Client: The target is a putative orphan protein from Pseudoalteromonas tunicata, possibly one domain of it: MKYVLALVAISIASYLYYQEMKIEQAKEQYSLLLQKLDSTKVNTLEIKNALSLKLQVSCNEAQEQLLNQGSTKEECLSYYQSFNQECLDKVFRLAPIELSSKSEFMDYAKRYQRCILPIDLANISATFL
The starting design is an antibody Fv, heavy chain (VH) then light chain (VL): VH: QVQLQESGAEVMKPGASVKISCKATGYTFTDDDIEWMKQRPGGGLEYIGEIEPGIDDPYYNEKFKGKATFTADTSSNTAYMQLSSLTSEDSAVYYCARKYRRVSYWGQGTTLTVSS VL: DIELTQSPATLSVTPGDSVSLSCRASQSINNYVHWYQQKSHEPPRLLIKYSNKLDSGIPSRFSGSGSGTDFTLSINSVETEDFGMYFCGQHYDLLMTFGGGTKLEIK

Predicted structure:
Amino acid sequence: MKYVLALVAISIASYLYYQEMKIEQAKEQYSLLLQKLDSTKVNTLEIKNALSLKLQVSCNEAQEQLLNQGSTKEECLSYYQSFNQECLDKVFRLAPIELSSKSEFMDYAKRYQRCILPIDLANISATFL
Amino acid sequence: QVQLQESGAEVMKPGASVKISCKATGYTFTDDDIEWMKQRPGGGLEYIGEIEPGIDDPYYNEKFKGKATFTADTSSNTAYMQLSSLTSEDSAVYYCARKYRRVSYWGQGTTLTVSS
Amino acid sequence: DIELTQSPATLSVTPGDSVSLSCRASQSINNYVHWYQQKSHEPPRLLIKYSNKLDSGIPSRFSGSGSGTDFTLSINSVETEDFGMYFCGQHYDLLMTFGGGTKLEIK
């Protein structure tokens, strides 16, 4: 009995730690990308990956705000899963291989989130990226 | 107040071309796509396609490729649809719409009549 | 293409009746269905977005429900201004499609 409960507790703790580390890595990568844009060109593939990860992180962190809007983080993530690839393909179809400014990046980010998230998340989603 | 104002009714001969305009006011024109729809007599609605105005990037329903051509003029906040090689099958009401977060907000429509 | 099948094609009612209109999708479209009202010689007017969310300014007698493939528009106590055509449309994929419509007419 005690050993089974201990193994379950260790497994839960390991899972929670792994999820938190993924979130922290995604936030760090996004911050570094924004710093690069002030000084160097950034490959568009890296930008797509950063936007995808940041949107997921934002859904996970917005549970309280989403509940206030009658939604959940699971619903937020379901919009992401349904539309992420379609919206990346559409928004970036004519994008150059590299972006060179933060202003340019923010335009792509705005169009990307507007493509994925419904109207009832508009106020919350303005703070996601 | 968001508004889409379409150009007036058109009567055209078979084989001609027509250009329908859609002027947007009340929002930032380059933020959202402009969709185009066709409604035939009898009421059926069809999506023709859309254009992303800020980068002039059209997408067409395969059924309308070669028939419809979309353009946008960001200095006048106006989207255009050109229909070529008109036939009686093109007689319909044509709507533009703002696509805001996957919801369509419609203009008043333009009636096109193609007759010999 | 995602097909939307509306039923019935025509619904004859007396003002004050409560009614339900059906829209069925050929595949799951989550909640990406919208309901439009179209009166004679007018453009479609958005009523319900995302299956169940009332658009601004729409009377509360209108409501929507469903997810996946089966969707319903309900009108509680039909008023004389409610007669006309009702369409469902999906925005689940880029190729937007519409139902054939339900005509709500006076009995």
How does it sit?

Consultant: Both chains sit on a helical, largely basic surface of the target. Residues are numbered sequentially along each chain. Heavy-chain D31, D32, D33, E50, E52 and D57 form salt bridges with target lysines and arginines. Heavy-chain R102 does the reverse, pairing with target E86, while light-chain Y32, Y50 and Y92 lie on target Y79, F83, P118 and I119. Structures and effects alike are computed by a structure prediction model, and no experiment confirms them.

Client: Take heavy-chain R101Y with light-chain Y50I. What do the old residues do?

Consultant: Heavy-chain R101, in CDR-H3, hydrogen-bonds to target S125 and to the backbone of L117 and P118, but lies close to R114, a like charge. Light-chain Y50, in CDR-L2, rests on P118 and I119 and bonds to the backbone of I119.

The pair is favored by the calculation, so both substitutions enter the template. Heavy-chain Y101 now hydrogen-bonds to target Q113 and D120 and lies against R114, L117 and I119. I50 keeps only the apolar contacts. Relief of the clash between like charges may help, though the pair doesn't show which substitution matters.

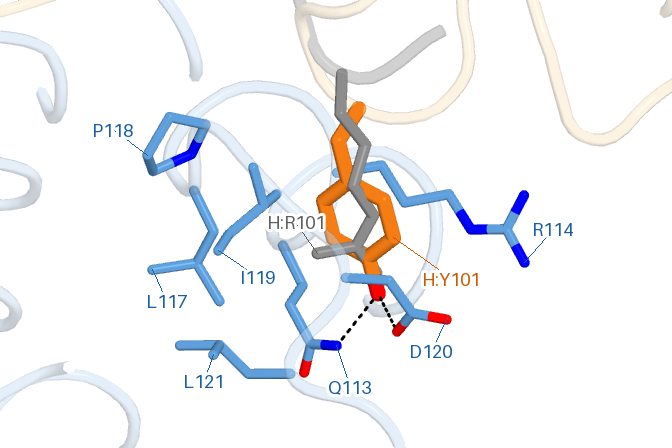
Heavy-chain R101Y near target R114, L117, P118 and I119, with the old side chain gray, the new one orange and the target blue. Here and below, any dashes link polar atoms that lie close in one sampled model; the text counts only contacts that most of the models share.

Client: On that template, what about heavy-chain Y101H/R102F?

Consultant: Y101 has the contacts just described. Its CDR-H3 neighbor R102 forms a salt bridge with target E86, bonds to the backbone of C115 and covers F83 and P118.

Predicted binding is much weaker, and the template stands. The model can't place the variant reliably, so its new contacts are unreadable. Losing the positive charge opposite E86 is a plausible cause, but Y101H changes at the same time.

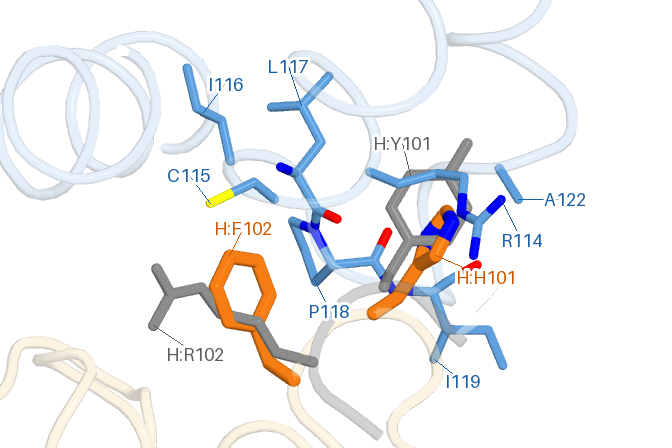
Heavy-chain Y101H/R102F near target R114, C115, L117 and P118.

Client: And light-chain I50Y alone, which restores the original tyrosine?

Consultant: I50 sits against target P118 and I119. With tyrosine back, the variant is expected to be a weaker binder, so I50 stays. Y50 touches P118 but doesn't recover its bond to the I119 backbone, and heavy-chain Y100 loses its hydrogen bond to D120. The larger, polar ring seems to gain too little here to repay its cost.

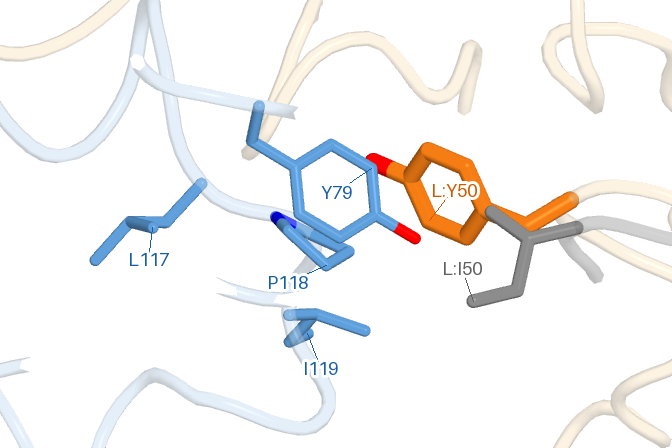
Light-chain I50Y near target P118 and I119.

Client: Next, heavy-chain D31G/I55L/R102S.

Consultant: In CDR-H1, D31 forms a salt bridge with target K110, though it also lies near the like charge of D107. I55, in CDR-H2, touches L94, and R102 holds E86.

The calculation strongly disfavors this variant, and the template is unchanged. No dependable pose emerges. Two charged side chains that pair with the target disappear together, which may explain the drop, but the shares can't be separated.

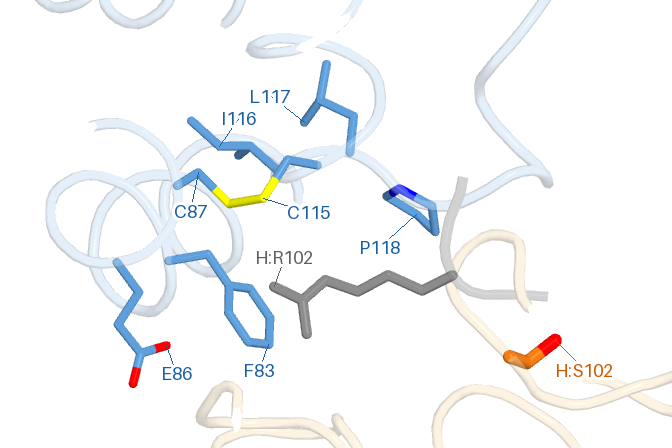
Heavy-chain R102S near target F83, E86, C115 and P118.

Client: Heavy-chain D57N/Y101F?

Consultant: D57, in CDR-H2, pairs with target R93 and touches L94. Y101 bonds to Q113 and D120.

Predicted affinity is lower, so neither substitution is kept. N57 still hydrogen-bonds to R93, but without a charge. F101 swings onto Y79, F83, I116, L117 and P118, having no hydroxyl to bond with Q113 or D120. Lost polarity at both positions fits the result, without saying which counts more.

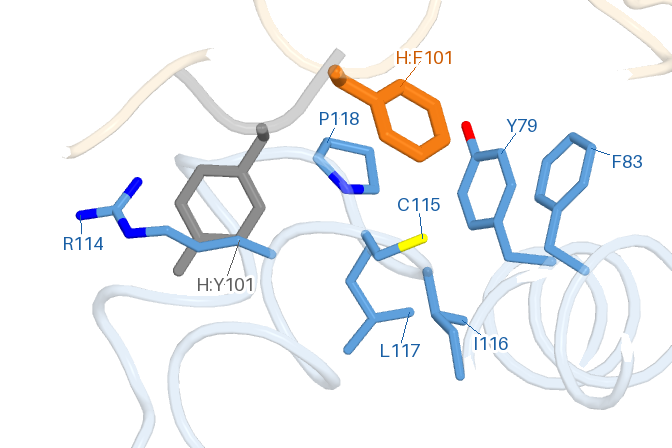
Heavy-chain Y101F near target Y79, F83, L117 and P118.

Client: What happens with heavy-chain K99F by itself?

Consultant: K99, in CDR-H3, has no favorable contact; it simply lies near the like charge of target K90. Removing that charge might look harmless, yet the predicted effect is strongly negative and K99 remains. F99 only grazes R114, and Y100 loses its hydrogen bond to D120. These contacts don't fully explain so large a drop. One possibility is that a greasy ring suits this polar spot poorly.

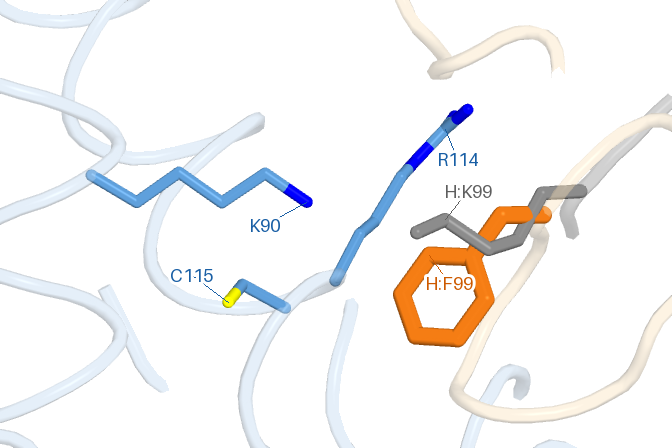
Heavy-chain K99F near target K90, R114 and C115.

Client: Heavy-chain R102I, with nothing else changed?

Consultant: This tests R102 directly, with its salt bridge to target E86 and its bond to the C115 backbone. The variant is expected to be a far weaker binder, and the template keeps arginine. The pose is too uncertain to list new contacts. Isoleucine can neither pair with E86 nor hydrogen-bond through its side chain, which probably accounts for the loss.

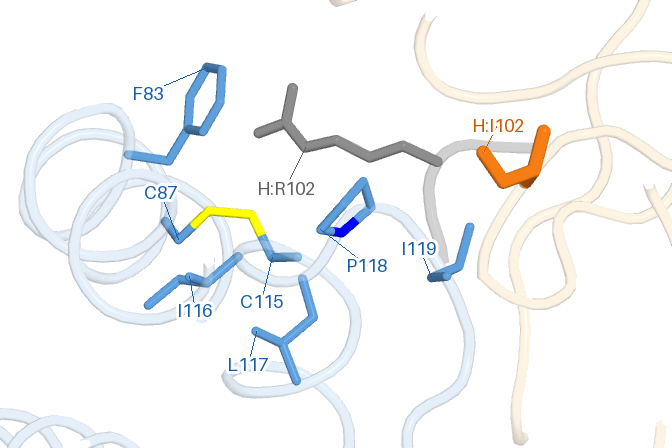
Heavy-chain R102I laid onto the earlier design's pose, near target F83, C115 and P118.

Client: Heavy-chain V103A with light-chain Y32P?

Consultant: V103, in CDR-H3, makes only slight contact with target P118 and I119. Y32, in CDR-L1, lies across Y79, F83 and P118.

The pair is disfavored by the calculation and isn't carried forward. A103 touches nothing steadily, and P32 keeps only F83. The whole pose shifts, costing the salt bridges from heavy-chain D31 to K110 and D32 to R114. Loss of the aromatic ring at light-chain 32 is a likely contributor, though V103A can't be excluded.

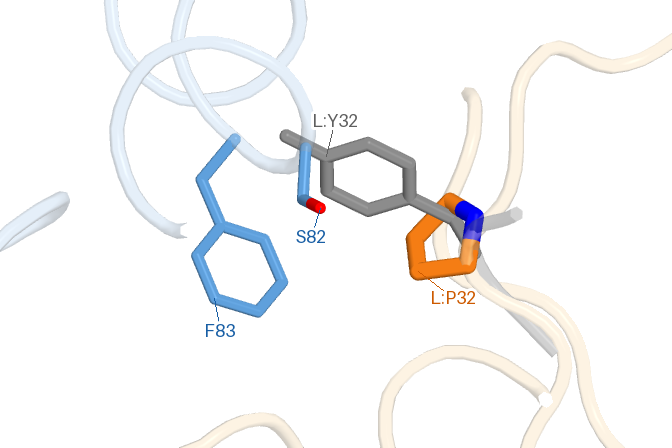
Light-chain Y32P near target S82 and F83, with the old binder laid onto the new pose.

Client: Heavy-chain R102M? Methionine is long and flexible, at least.

Consultant: The residue it replaces still spans target F83, E86 and the C115 backbone. Length doesn't rescue it: predicted binding is much weaker, and R102 stays. Again the model settles on no trustworthy pose. Methionine has reach but no charge for E86, the same lack as isoleucine.

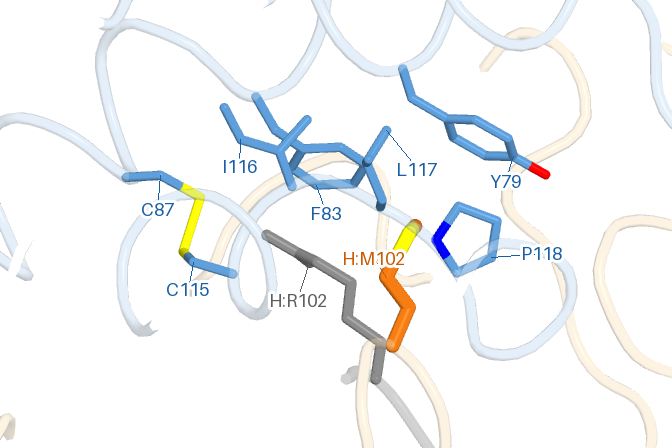
Heavy-chain R102M near target F83, C115, I116 and P118.

Client: Then heavy-chain R102N, which is at least polar?

Consultant: Asparagine could in principle hydrogen-bond where arginine meets target E86 and the C115 backbone. Even so, predicted affinity is far lower, and the template doesn't move. The variant's placement is unreliable too. Polarity without a positive charge, on a shorter side chain, appears insufficient.

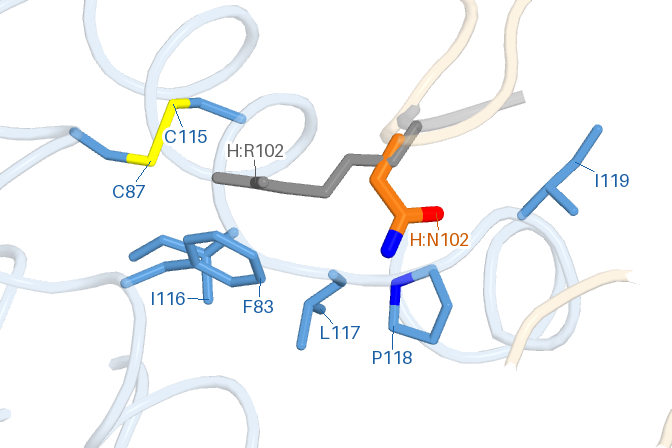
Heavy-chain R102N near target F83, C115, L117 and P118.

Client: Heavy-chain D57E/R98E with light-chain K49F?

Consultant: D57 pairs with target R93 and touches L94. R98, in CDR-H3, lies near the like charge of R114, and the framework residue K49 rests on I119.

The predicted effect is strongly negative, so all three are dropped. With no reliable pose, the contacts can't explain why. On paper, R98E should suit R114 and D57E keeps its charge, so simple charge matching doesn't predict this outcome, and no single substitution can be blamed.

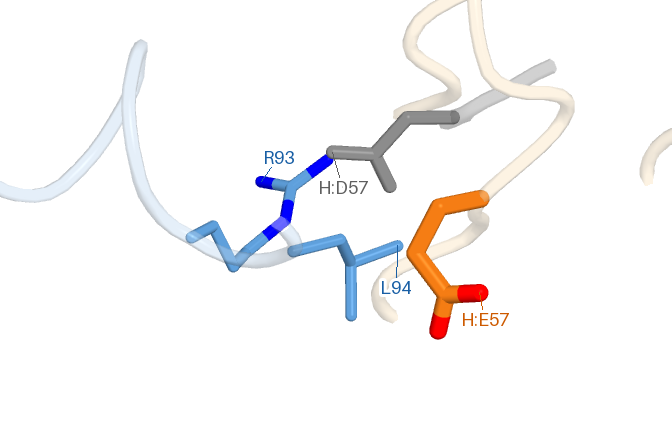
Heavy-chain D57E near target R93 and L94.

Client: Light-chain N30M alone?

Consultant: N30, in CDR-L1, makes only glancing contact with target S82. The variant is favored by the calculation, and M30 joins the template. Methionine settles against Y79 and F83. Heavy-chain Y100 does lose its hydrogen bond to D120, yet the balance is still positive. A flexible apolar side chain probably suits this aromatic patch better than asparagine, and here a single substitution earns the credit.

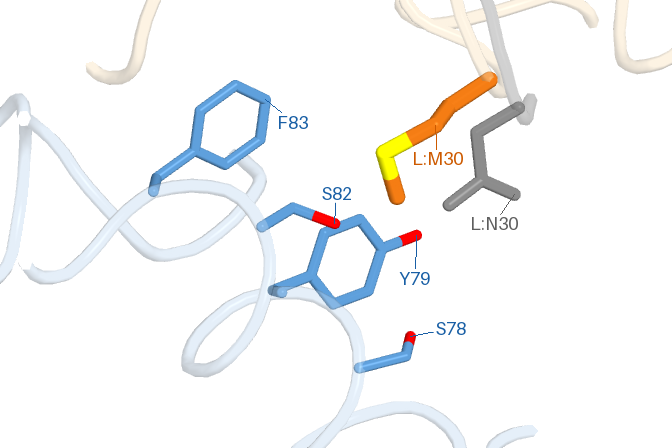
Light-chain N30M near target S78, Y79, S82 and F83.

Client: Now heavy-chain G54L/I55V with light-chain I50Y, so that tyrosine is tried once more.

Consultant: G54, in CDR-H2, has no steady contact, and I55 lightly touches target V91, L94, Y108 and R111. I50 lies on I119 and D120.

Predicted binding is stronger, and all three enter the template. L54 now covers D107 and R111, while V55 still makes only light contact. Y50 sits on P118 and I119 and, unlike in its earlier solo return, regains the bond to the I119 backbone. That bond may be why tyrosine fits this time, but the gain belongs to the set.

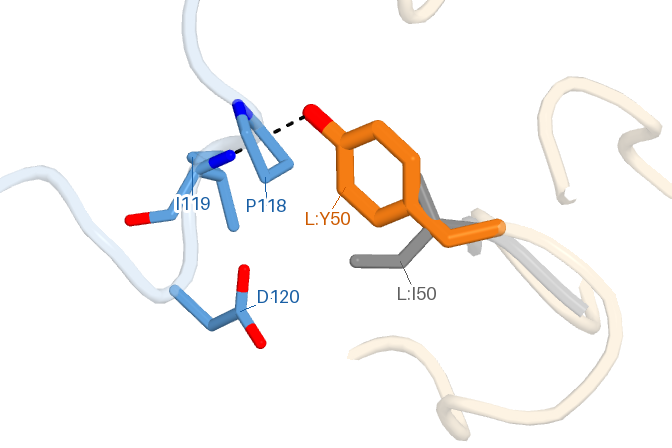
Light-chain I50Y near target P118, I119 and D120.

Client: Heavy-chain D32R with light-chain N31D/Y32F?

Consultant: D32 forms a salt bridge with target R114. Light-chain N31 hydrogen-bonds to Y79, and Y32 lies on Y79 and F83.

This variant is strongly disfavored, and the template holds. R32 now faces R114 with a like charge. D31 keeps the bond to Y79 but comes near E75, another like charge, while F32 keeps both aromatic contacts. Charge repulsion is the likeliest reason, without isolating either charged substitution.

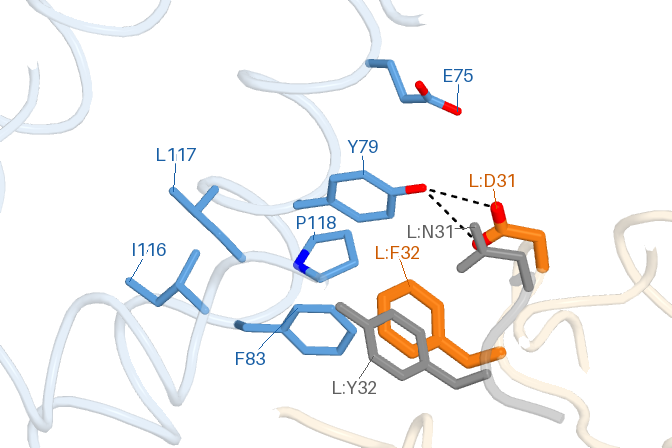
Light-chain N31D/Y32F near target E75, Y79, F83 and P118.

Client: Light-chain L94K?

Consultant: L94, in CDR-L3, lies along target K90. The calculation sees essentially no change, so leucine stays. K94 makes no steady contact, as might be expected of a lysine facing another lysine, while heavy-chain E52 now also leans on K90. The leucine contact looks dispensable.

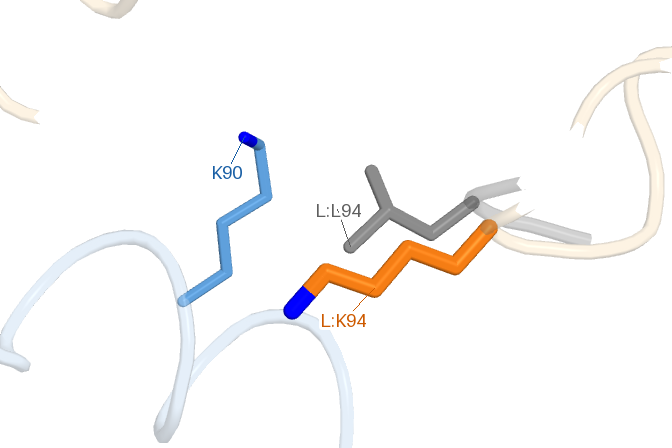
Light-chain L94K near target K90.

Client: Heavy-chain K99N/Y105H with light-chain Y92R?

Consultant: K99 lies near target K90, Y105 just reaches I119, and light-chain Y92, in CDR-L3, covers F83.

Predicted affinity is about level, and the template is kept. N99 and H105 touch nothing steadily. R92 stays on F83 and adds a salt bridge with E86. That added pairing may offset small losses elsewhere, but the combination can't confirm it.

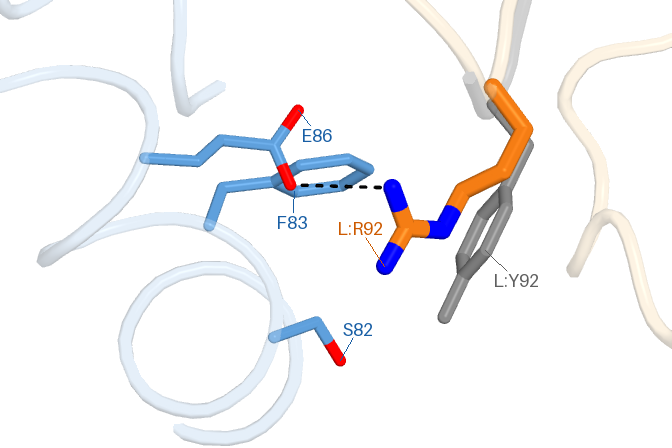
Light-chain Y92R near target S82, F83 and E86.

Client: And heavy-chain D32W/E52T/Y100W?

Consultant: D32 pairs with target R114, E52 with K90 and R111, and Y100 sits on R114 and I119.

The variant is expected to be a weaker binder, so none is adopted. W32 covers R114 without pairing, T52 hardly reaches K90 or R111, and W100 keeps only I119. D31 also loses its salt bridges. Swapping acids for uncharged residues on a basic surface plausibly costs affinity, though Y100W clouds the reading.

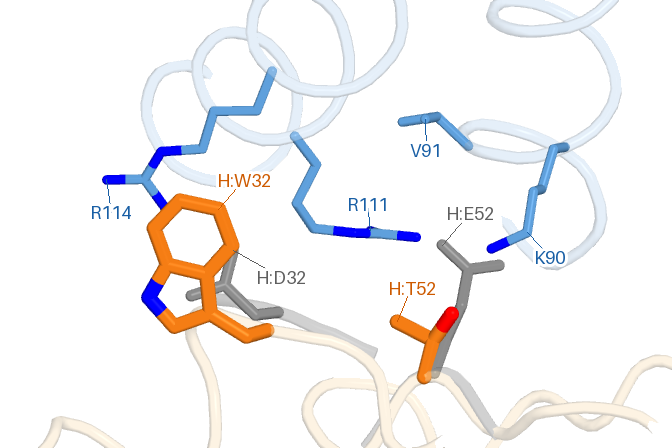
Heavy-chain D32W/E52T near target K90, V91, R111 and R114.

Client: So which design comes out best?

Consultant: The template after the G54L/I55V/I50Y set. Relative to the start it carries heavy-chain R101Y/G54L/I55V and light-chain N30M, with light-chain 50 back to tyrosine. Its predicted binding is far stronger than the start's, and its pose is predicted with confidence.
Final design: VH: QVQLQESGAEVMKPGASVKISCKATGYTFTDDDIEWMKQRPGGGLEYIGEIEPLVDDPYYNEKFKGKATFTADTSSNTAYMQLSSLTSEDSAVYYCARKYYRVSYWGQGTTLTVSS VL: DIELTQSPATLSVTPGDSVSLSCRASQSIMNYVHWYQQKSHEPPRLLIKYSNKLDSGIPSRFSGSGSGTDFTLSINSVETEDFGMYFCGQHYDLLMTFGGGTKLEIK

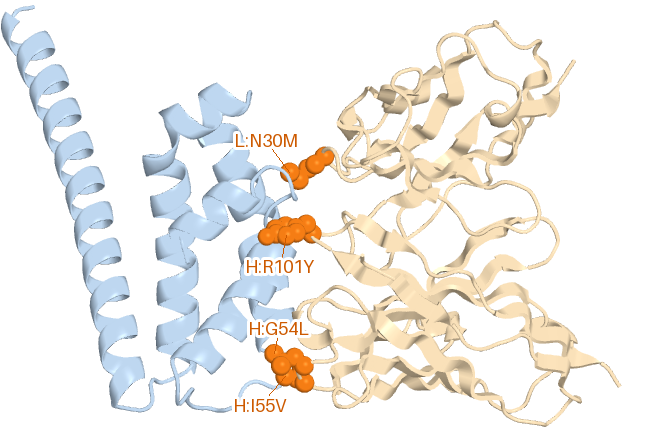
The whole final complex, target pale blue and binder pale orange, with side chains that differ from the start as orange spheres.

Client: What does this target want from a binder?

Consultant: The predictions favor arginine at heavy-chain 102 most clearly. Isoleucine, methionine and asparagine each fail there alone, so keep a positive charge facing target E86.

They also favor acids in CDR-H1 and CDR-H2 facing K90, R93, K110, R111 and R114. Variants that remove or reverse these charges do worse, though always in combinations. Even the acid-for-acid D57E sits in a poor one.

Light-chain 30 wants an apolar side chain against Y79 and F83; methionine does this alone. An aromatic at light-chain 32 looks useful on the same patch, with less certainty. Heavy-chain 101 does well as tyrosine, but only paired changes test it. Light-chain 50 depends on context: isoleucine or tyrosine can serve, and tyrosine looks best when it reaches the I119 backbone.

Avoid phenylalanine at heavy-chain 99, where asparagine is tolerated within a neutral set. Avoid placing new positive charge against R114. Light-chain 94 leaves room to vary.